Minibinder design against a cAMP-binding domain

The target is the cAMP-binding domain of a Eubacteriales CRP or regulatory subunit of cAMP-dependent protein kinases.

Target sequence: MHRQHSITMIEHIEILKQTSLFYGIKMEEIEKILKCMYARFVEFEKDEMIICEGSEINDIGILLSGYGRSIKQDESGKTSIITLLKPGSFIGILLAASKNRKSPVSVQAQEHLSVLFIPIENFISGYINDCPKYNVLLRNYIDAIAEKAMILHDRNDCLIKSSVREKVLSYLKRVAKEEGSNTFTTPFDRNDMAEYVNVERSALSRELSRMKKDGIIDYYKNSFKLL

Starting binder: SSSRSDRAFSMIIDYIIDEIRDTKREIFRALDSGDGEDDDGAAKDTKDAIDAFRDLISEFIEPQRKRAKSRGKSEYDDFISIIIFL

Predicted structure:
């Protein structure tokens, strides 16, 4: 009667215990939490859509078994796989906390799989009566959101550095081509160069120093050498 | 986009990420203070801090979502989508 369902539930709880969301929560406590949080287990067949691009996210999803993939479709109908999801992967944990909860991707089952869905409202209420370890779960949720924000922030910092380097190198390479030499003197001082390539003076100086350290260029005052 | 636009964007994002960190600490303090039996005041303080945190998350995500769209269907758009969703 319940034997096969109980075996499946135990396996699912073992996956949940390994996630950051349930860190520091015992296996016997997880089952009670899932009941308090009105969690739903949903199974999907191969190629079934778990989340459709543009749909609103109102739940946090956790992949419990099987493999899925996030995909985007271009205007010609061609599908691109953006990432693969495995047991323990979150679905929408950061986006569910925001005002604009429209999914930027679709999520599709790559094979038969199961997902746990937890309504976001139960995380944002700040209190749930008779739920063991709710404060631990909430702390883990807030930590997970902050970690995702830090990852996105770090990516933006990387993009800014690359953008400045690309702009400066483009200018230096053009001057080298015009001069017919990889060693040249530019008529621009640092303020002129920064304005010309449309970057902040301090960012230009830092990037020139980094490129010299990386062995990409050498320079002294307004004289440059492409290496 | 221009280097000035990128720098202005970075400054805004730096500010918001610092506020996110601070608000997380406020939530944790509220959870520590209300440990055990919650009264109305402790529960309300926690909910208010969570509401503030969610507002900051929205202010953090939405400008980056719009920036990714303005760059088209580029590698940058796919990167932002992955980070926001997963």
């Amino acid at each position: 009667m319940h034997r096969q369902h109980s075996i499946t539930m135990i396996e699912h709880i073992e996956i949940l215990k390994q996630t950051s969301l349930f860190y520091g929560i015992k296996m016997e406590e997880i089952e009670k939490i899932l009941k308090c949080m009105y969690a739903r287990f949903v199974e999907f067949e191969k190629d079934e859509m778990i989340i459709c691009e543009g749909s609103e996210i109102n739940d946090i999803g956790i992949l419990l078994s099987g493999y899925g993939r996030s995909i985007k479709q271009d205007e010609s109908g061609k599908t691109s796989i953006i990432t693969l999801l495995k047991p323990g992967s979150f679905i929408g944990i950061l986006l569910a906390a925001s005002k604009n909860r429209k999914s930027p991707v679709s999520v599709q089952a790559q094979e038969h799989l199961s997902v746990l869905f937890i309504p976001i409202e139960n995380f944002i209420s700040g209190y749930i009566n008779d739920c063991p370890k709710y404060n631990v779960l909430l702390r883990n949720y807030i930590d997970a959101i902050a970690e995702k924000a830090m990852i996105l922030h770090d990516r933006n910092d990387c993009l800014i550095k690359s953008s400045v380097r690309e702009k400066v190198l483009s200018y230096l390479k053009r001057v080298a081509k015009e001069e017919g030499s990889n060693t040249f003197t530019t008529p621009f001082d640092r303020n002129d160069m920064a304005e010309y390539v449309n970057v902040e003076r301090s960012a230009l100086s830092r990037e020139l120093s980094r490129m010299k350290k990386d062995g990409i260029i050498d320079y002294y005052k307004n004289s440059f050498k492409l290496l | 986009s221009s280097s000035r636009s990128d720098r202005a964007f970075s400054m805004i994002i730096d500010y918001i990420i610092d506020e996110i960190r601070d608000t997380k600490r406020e939530i944790f303090r509220a959870l520590d203070s209300g440990d055990g039996e919650d009264d109305d005041g402790a529960a309300k303080d926690t909910k208010d801090a969570i509401d503030a945190f969610r507002d900051l998350i929205s202010e953090f995500i939405e400008p980056q979502r719009k920036r990714a769209k303005s760059r088209g269907k580029s590698e940058y758009d796919d990167f932002i989508s992955i980070i926001i969703f997963l």

All structures and outcomes here are computed predictions, with no laboratory measurement behind them.

Mutant 1. The binder receives S3F/F53L/R54K/F85L. S3 hydrogen-bonds to target N198, F53 lies against I142 and I145, R54 bonds to the A97 backbone, and F85 sits among I91, P104, V105 and V107. Predicted binding is much weaker than for the starting design, which remains the running best. F3 makes no stable contact, L53 loses I145, K54 loses its hydrogen bond, and the binder's L85 only grazes target F90. Several losses may add up, though none is isolated.

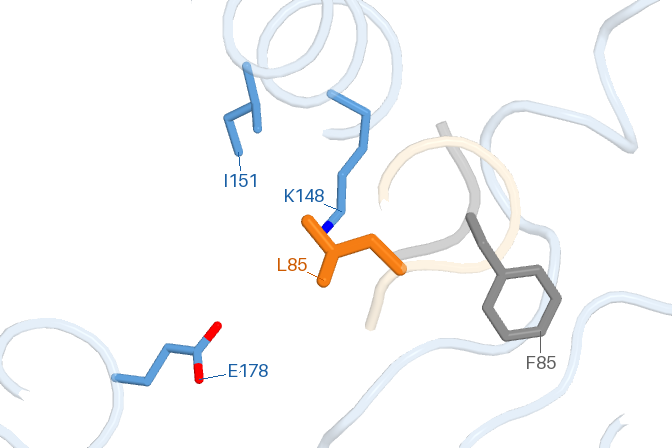
F85L near target K148, I151 and E178, with the old binder overlaid on the new pose, the old side chain gray, the new one orange and target residues blue. In every panel, a dashed line is a polar contact in that particular model; the discussion ignores those that don't recur across predictions.

Mutant 2. S2E/I13R/I27T alters the binder's first helix, where S2 is peripheral, I13 meets target H153 and I27 meets I142. It comes out far behind in the prediction. R13 gains a salt bridge to target D154, but T27 scarcely reaches I142, the binder shifts, and its D14 loses a hydrogen bond to H153. One new charge pair apparently cannot offset the disturbed packing.

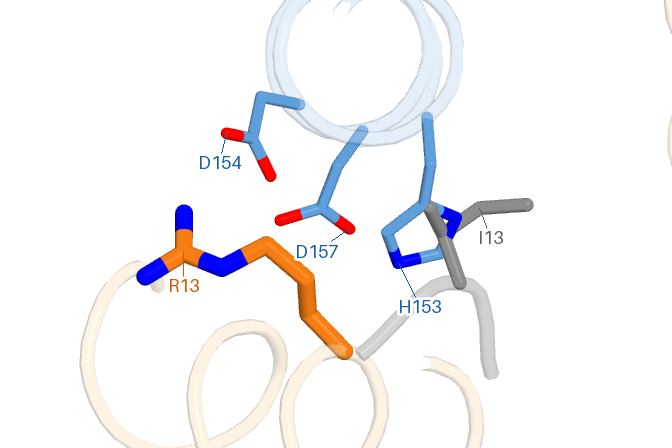
I13R with target H153, D154 and D157, the old binder overlaid on the new pose.

Mutant 3. In R7I/F28W/D55G/I83G, the outgoing R7 touches target E200, F28 covers R139, I142 and D143, D55 brushes K99, and I83 meets L152. The set is predicted to impair binding severely. W28 misses I142 despite its larger ring, and the other three positions retain little or no contact. Two flexible glycines may also destabilize the binder's helices.

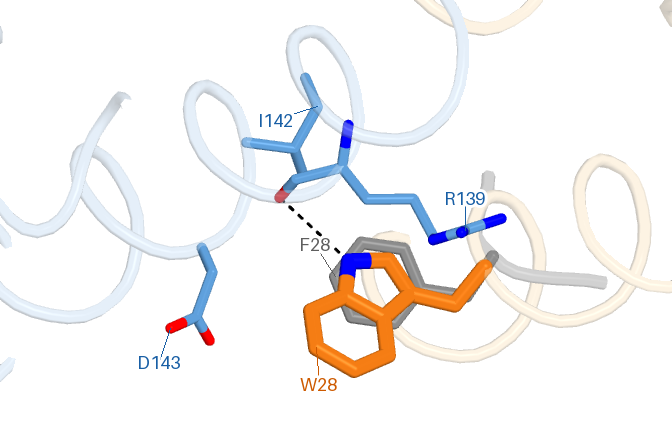
F28W with target R139, I142 and D143.

Mutant 4. R65E/F79L/I83Q replaces a hydrogen bond to the target's K102 backbone and contacts with R155 and L152, respectively. It is predicted to be neutral and is not kept. E65 has no lasting partner, but in a shifted pose L79 finds target L159 and Q83 touches both L152 and R155. The bond from R65 seems dispensable in this combination.

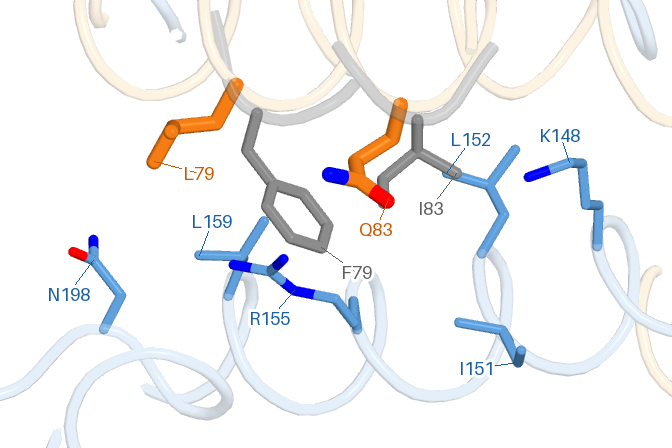
I83Q/F79L with target K148, I151, L152, R155, L159 and N198.

Mutant 5. R21M/G34Y/D78K changes R21, which rests on target M150, the unengaged loop residue G34, and D78, which touches target I82. The mutant comes out ahead in the prediction and becomes the running best. M21 spans target A146 and M150, a nonpolar patch that plausibly prefers an uncharged side chain. Y34 only skims N135. K78 lies against the like-charged R155, which gains a salt bridge from binder E75. No single mutation can be credited.

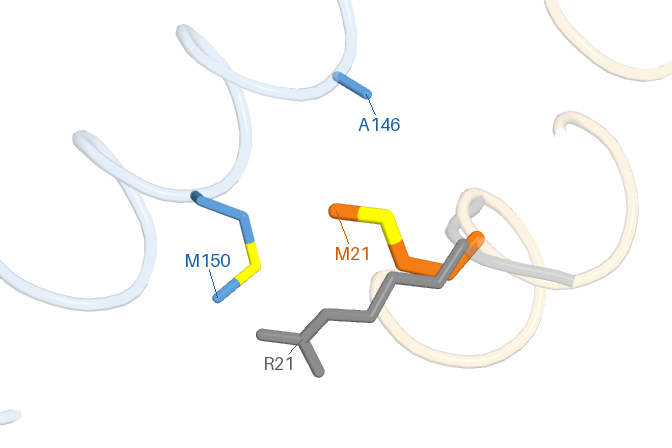
R21M with target A146 and M150.

Mutant 6. D6L/K73L/K78V swaps charged residues for hydrophobic ones: D6 touches target I160, K73 grazes S80, and K78 adjoins R155. This is predicted to diminish binding sharply. L6 and L73 find almost nothing to bury against, while V78 keeps R155. Elsewhere, contacts with target A97, H153 and L159 lapse, but the local changes do not readily explain so large a drop.

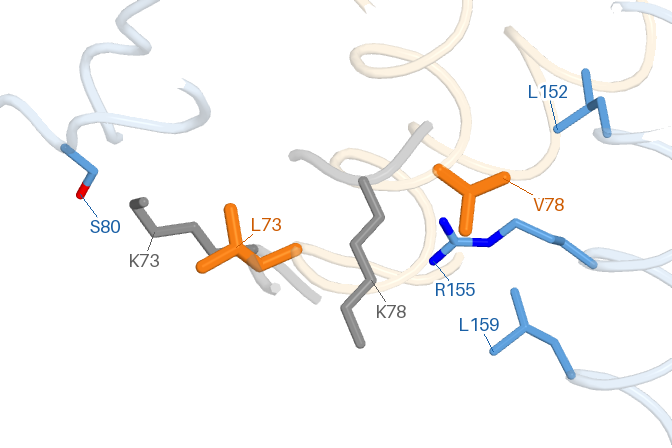
K78V/K73L with target S80, L152, R155 and L159.

Mutant 7. S1D/S2E/R71Y/F85I changes two largely free serines, R71 against target L159, and F85, whose ring now spans S70, T83, L85, I91, V105 and V107. Predicted binding is about the same, so mutant 5 stays. The acids make no stable contacts, Y71 moves to target I160, and I85 keeps only target T83 and L85. New contacts from binder residues 80 to 82 may compensate for the ring.

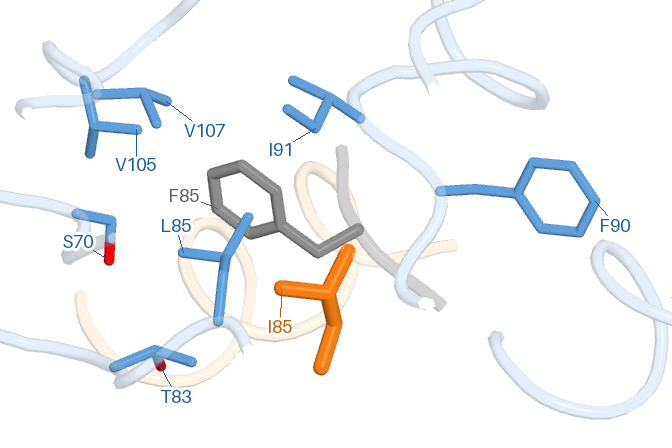
F85I with target S70, T83, L85, F90, I91, V105 and V107.

Mutant 8. S3E/M21L/Y34A removes hydrogen bonds to the target's N198 and V199 backbone, the methionine over A146 and M150, and a tyrosine skimming N135. The prediction is level with the running best, and the mutations are dropped. E3 and A34 are unengaged, while L21 retains M150. Positions 3 and 34 therefore look permissive, and leucine seems adequate at 21.

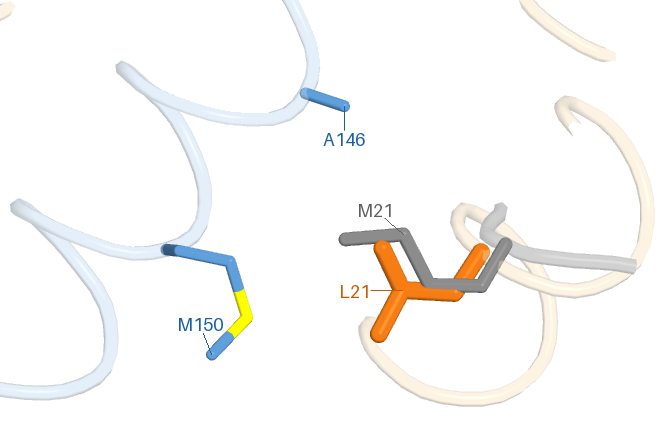
M21L with target A146 and M150.

Mutant 9. In L31M/D35N/A43R/F85I, the outgoing L31 lies against target N135, L138 and R139, D35 and A43 have no stable partners, and F85 covers the target's strands. The combination is predicted to boost binding and becomes the running best, with mutant 5's mutations retained. M31 keeps the same neighbors, N35 stays free, and I85 again touches target T83 and L85. The long R43 reaches target Y127, adding packing and a hydrogen bond. That is a plausible source of the gain, since F85I also appears in a neutral mutant, but it is not tested alone.

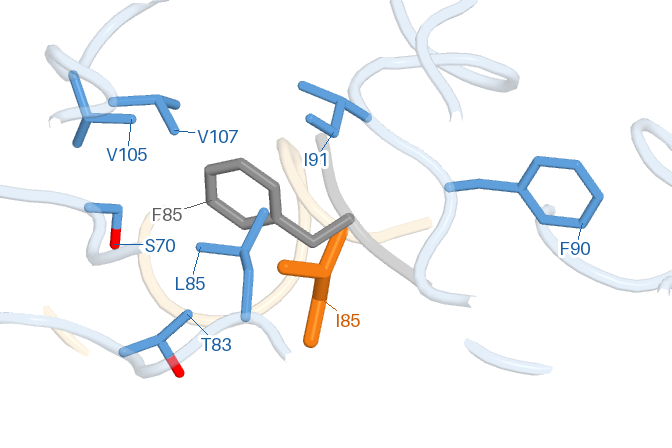
F85I with target S70, T83, L85, F90, I91, V105 and V107.

Mutant 10. M31F/S58D/I82M acts on M31 beside target N135, L138 and R139, S58 bonded to the K99 backbone, and the binder's I82 against L152 and R155. Predicted binding is weaker. F31 trades N135 for I142, D58 adds a bond to S98, and M82 reaches L159. However, the pose shifts and binder R43 loses its bond to Y127, suggesting that the local gains cost fit elsewhere.

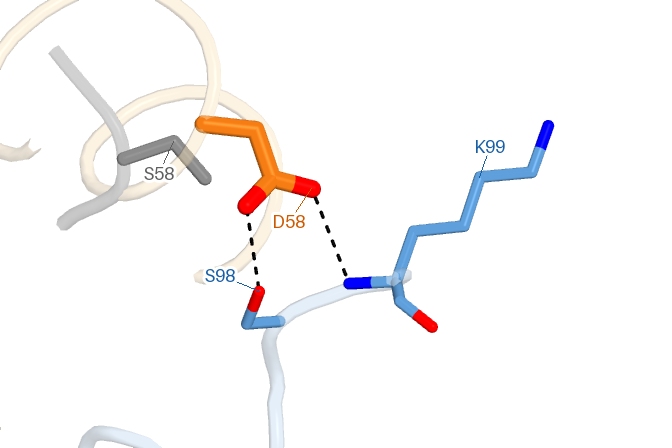
S58D with target S98 and K99, the old binder overlaid on the new pose.

Mutant 11. R43F/F60L/I61V changes the binder's second helix, where R43 bonds to target Y127, F60 covers A149, L152 and H153, and I61 meets L94. It is predicted to be deleterious. F43 still touches Y127 but cannot form the hydrogen bond, L60 keeps only A149, and V61 loses L94. The smaller side chains probably underfill this part of the interface.

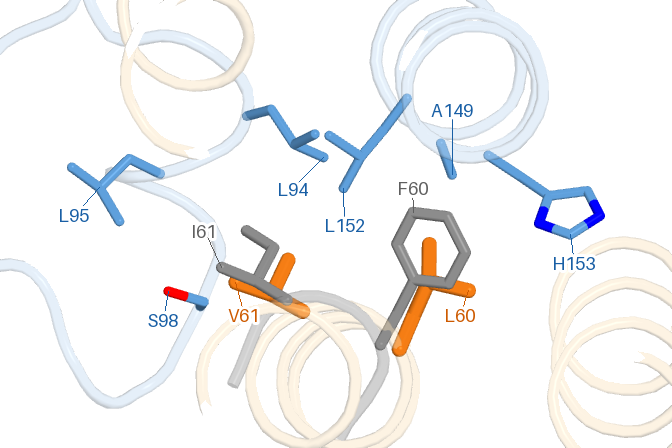
F60L/I61V with target L94, L95, S98, A149, L152 and H153.

Mutant 12. D6W/D14N/I17Y/F28V runs along the first helix: D6 touches target I160, D14 bonds to H153, I17 meets A149 and M150, and F28 covers R139, I142 and D143. It falls far behind in the prediction. W6 spreads onto N156 and L159, and N14 and Y17 keep their partners, but V28 holds only R139 and the pose shifts. Added bulk at 6 and 17, with lost bulk at 28, may unseat the helix.

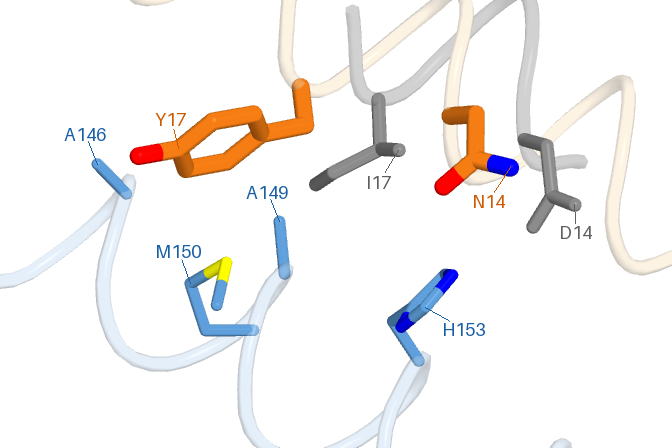
I17Y/D14N with target A146, A149, M150 and H153.

Mutant 13. S10H/D14A/I50M/L86Q replaces S10 near target D157, D14 bonded to H153, I50 against L138, and the terminal L86, nestled among L94, K148, I151 and L152. Predicted binding is much weaker. H10 bonds to N156 and M50 adds I142, but A14 loses the H153 bond and Q86 packs only against K148. A polar amide likely suits the terminal leucine's mostly hydrophobic pocket poorly.

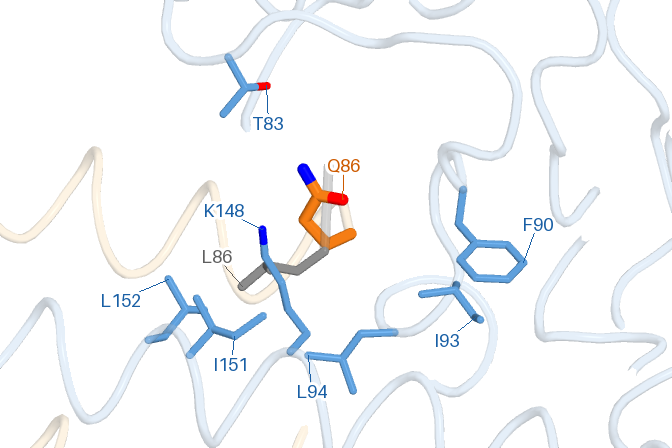
L86Q with target T83, F90, I93, L94, K148, I151 and L152.

Mutant 14. K47R/F53Y/F60Y/Q64S changes K47, which skims target I124 and S125, F53 on I142 and I145, F60 on A149, L152 and H153, and Q64, bonded to N156. It is predicted to be neutral and is not adopted. R47 stays marginal and S64 keeps the bond. Y53 adds hydrogen bonds to the target backbone, and Y60 to H153 and N156. Both rings preserve most of their packing, while the new bonds may merely repay the cost of taking hydroxyls out of water.

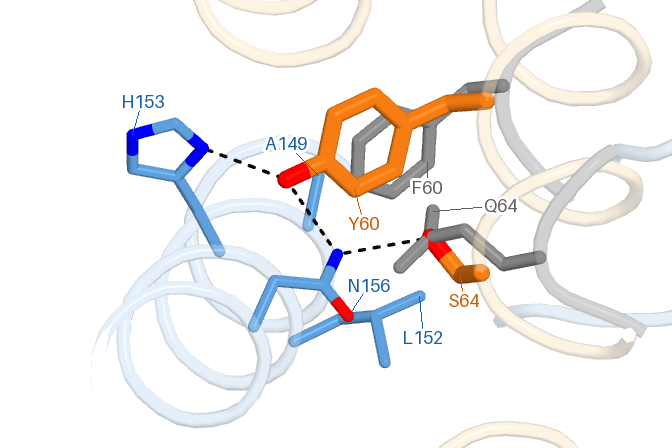
F60Y/Q64S with target A149, L152, H153 and N156.

Mutant 15. In S10I/I17F/I84L, the outgoing S10 grazes target D157, I17 meets A149 and M150, and I84 touches V105 and bonds backbone to backbone with G92. The set is predicted to impair binding. I10 reaches I160, F17 leaves M150 for L152 and H153, and L84 bonds to L95 instead. The pose shifts and binder R43 loses its bond to Y127, so the new shapes probably displace existing contacts.

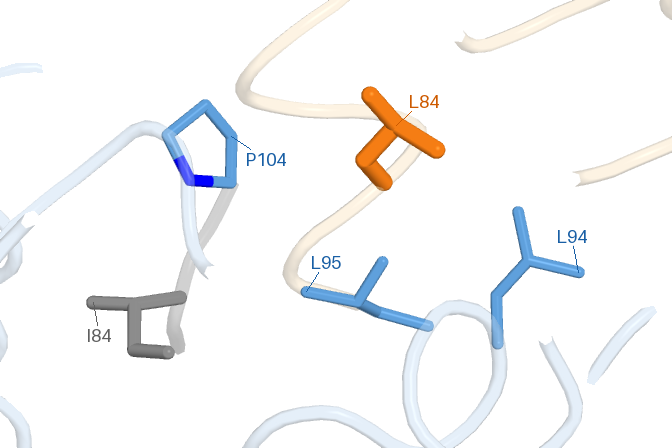
I84L with target L94, L95 and P104, the old binder overlaid on the new pose.

Mutant 16. D6S/D32G/I80L alters D6 against target I160, D32 in a salt bridge with R139, and I80 among K72, P104 and V105. Predicted binding is essentially unchanged, and the running best stays. L80 keeps all three neighbors, while S6 and G32 let go almost entirely. The salt bridge thus appears to contribute little.

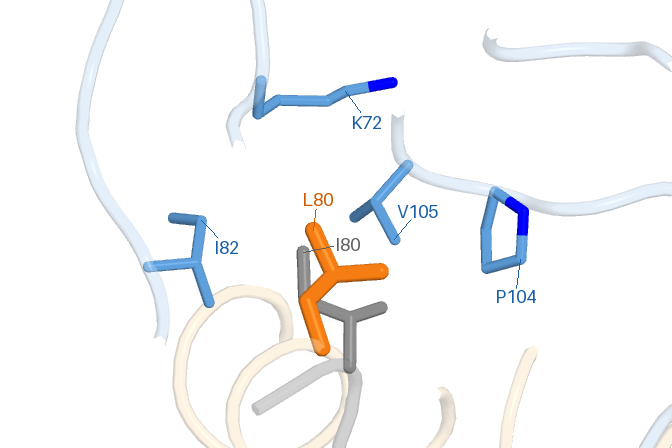
I80L with target K72, I82, P104 and V105.

The best design overall is mutant 9. It carries R21M/L31M/G34Y/D35N/A43R/D78K/F85I, comes out ahead of the start in the prediction, and has a confidently modelled interface.

Final binder: SSSRSDRAFSMIIDYIIDEIMDTKREIFRAMDSYNGEDDDGARKDTKDAIDAFRDLISEFIEPQRKRAKSRGKSEYDKFISIIIIL

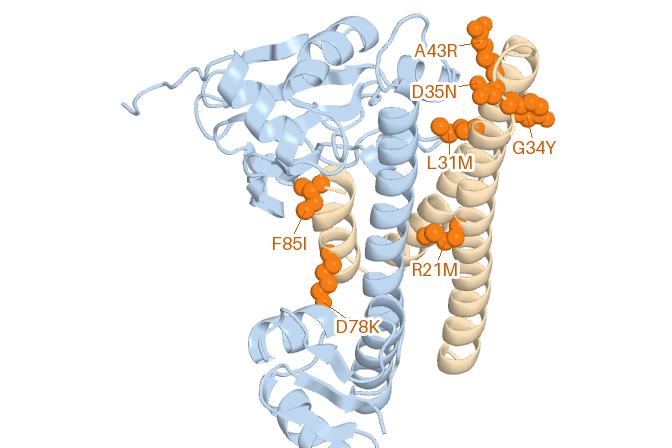
The final complex, with the target pale blue, the binder pale orange and side chains that differ from the start as orange spheres.

The predictions favor well-fitted hydrophobic coverage of the target helix running from L138 to H153, although every position is tested only in combination. On the binder, that means isoleucine at 17 and 27, methionine or leucine at 21 and 31, phenylalanine at 28, and phenylalanine or tyrosine at 53 and 60. At the C-terminus, they favor I84 against target G92 and V105, and leucine at 86 in the pocket of L94, I151 and L152. Position 85 accepts phenylalanine or isoleucine.

The polar contacts worth keeping appear to be binder R43 with target Y127, D14 with H153, and R54 with the A97 backbone. Those from binder positions 3, 32 and 65 look expendable. The predictions argue against shrinking the central aromatics, putting polar residues at 27 or 86, and adding larger rings at 17 or 28. Extra contacts do not help predicted binding in the mutants where they come with a shifted pose.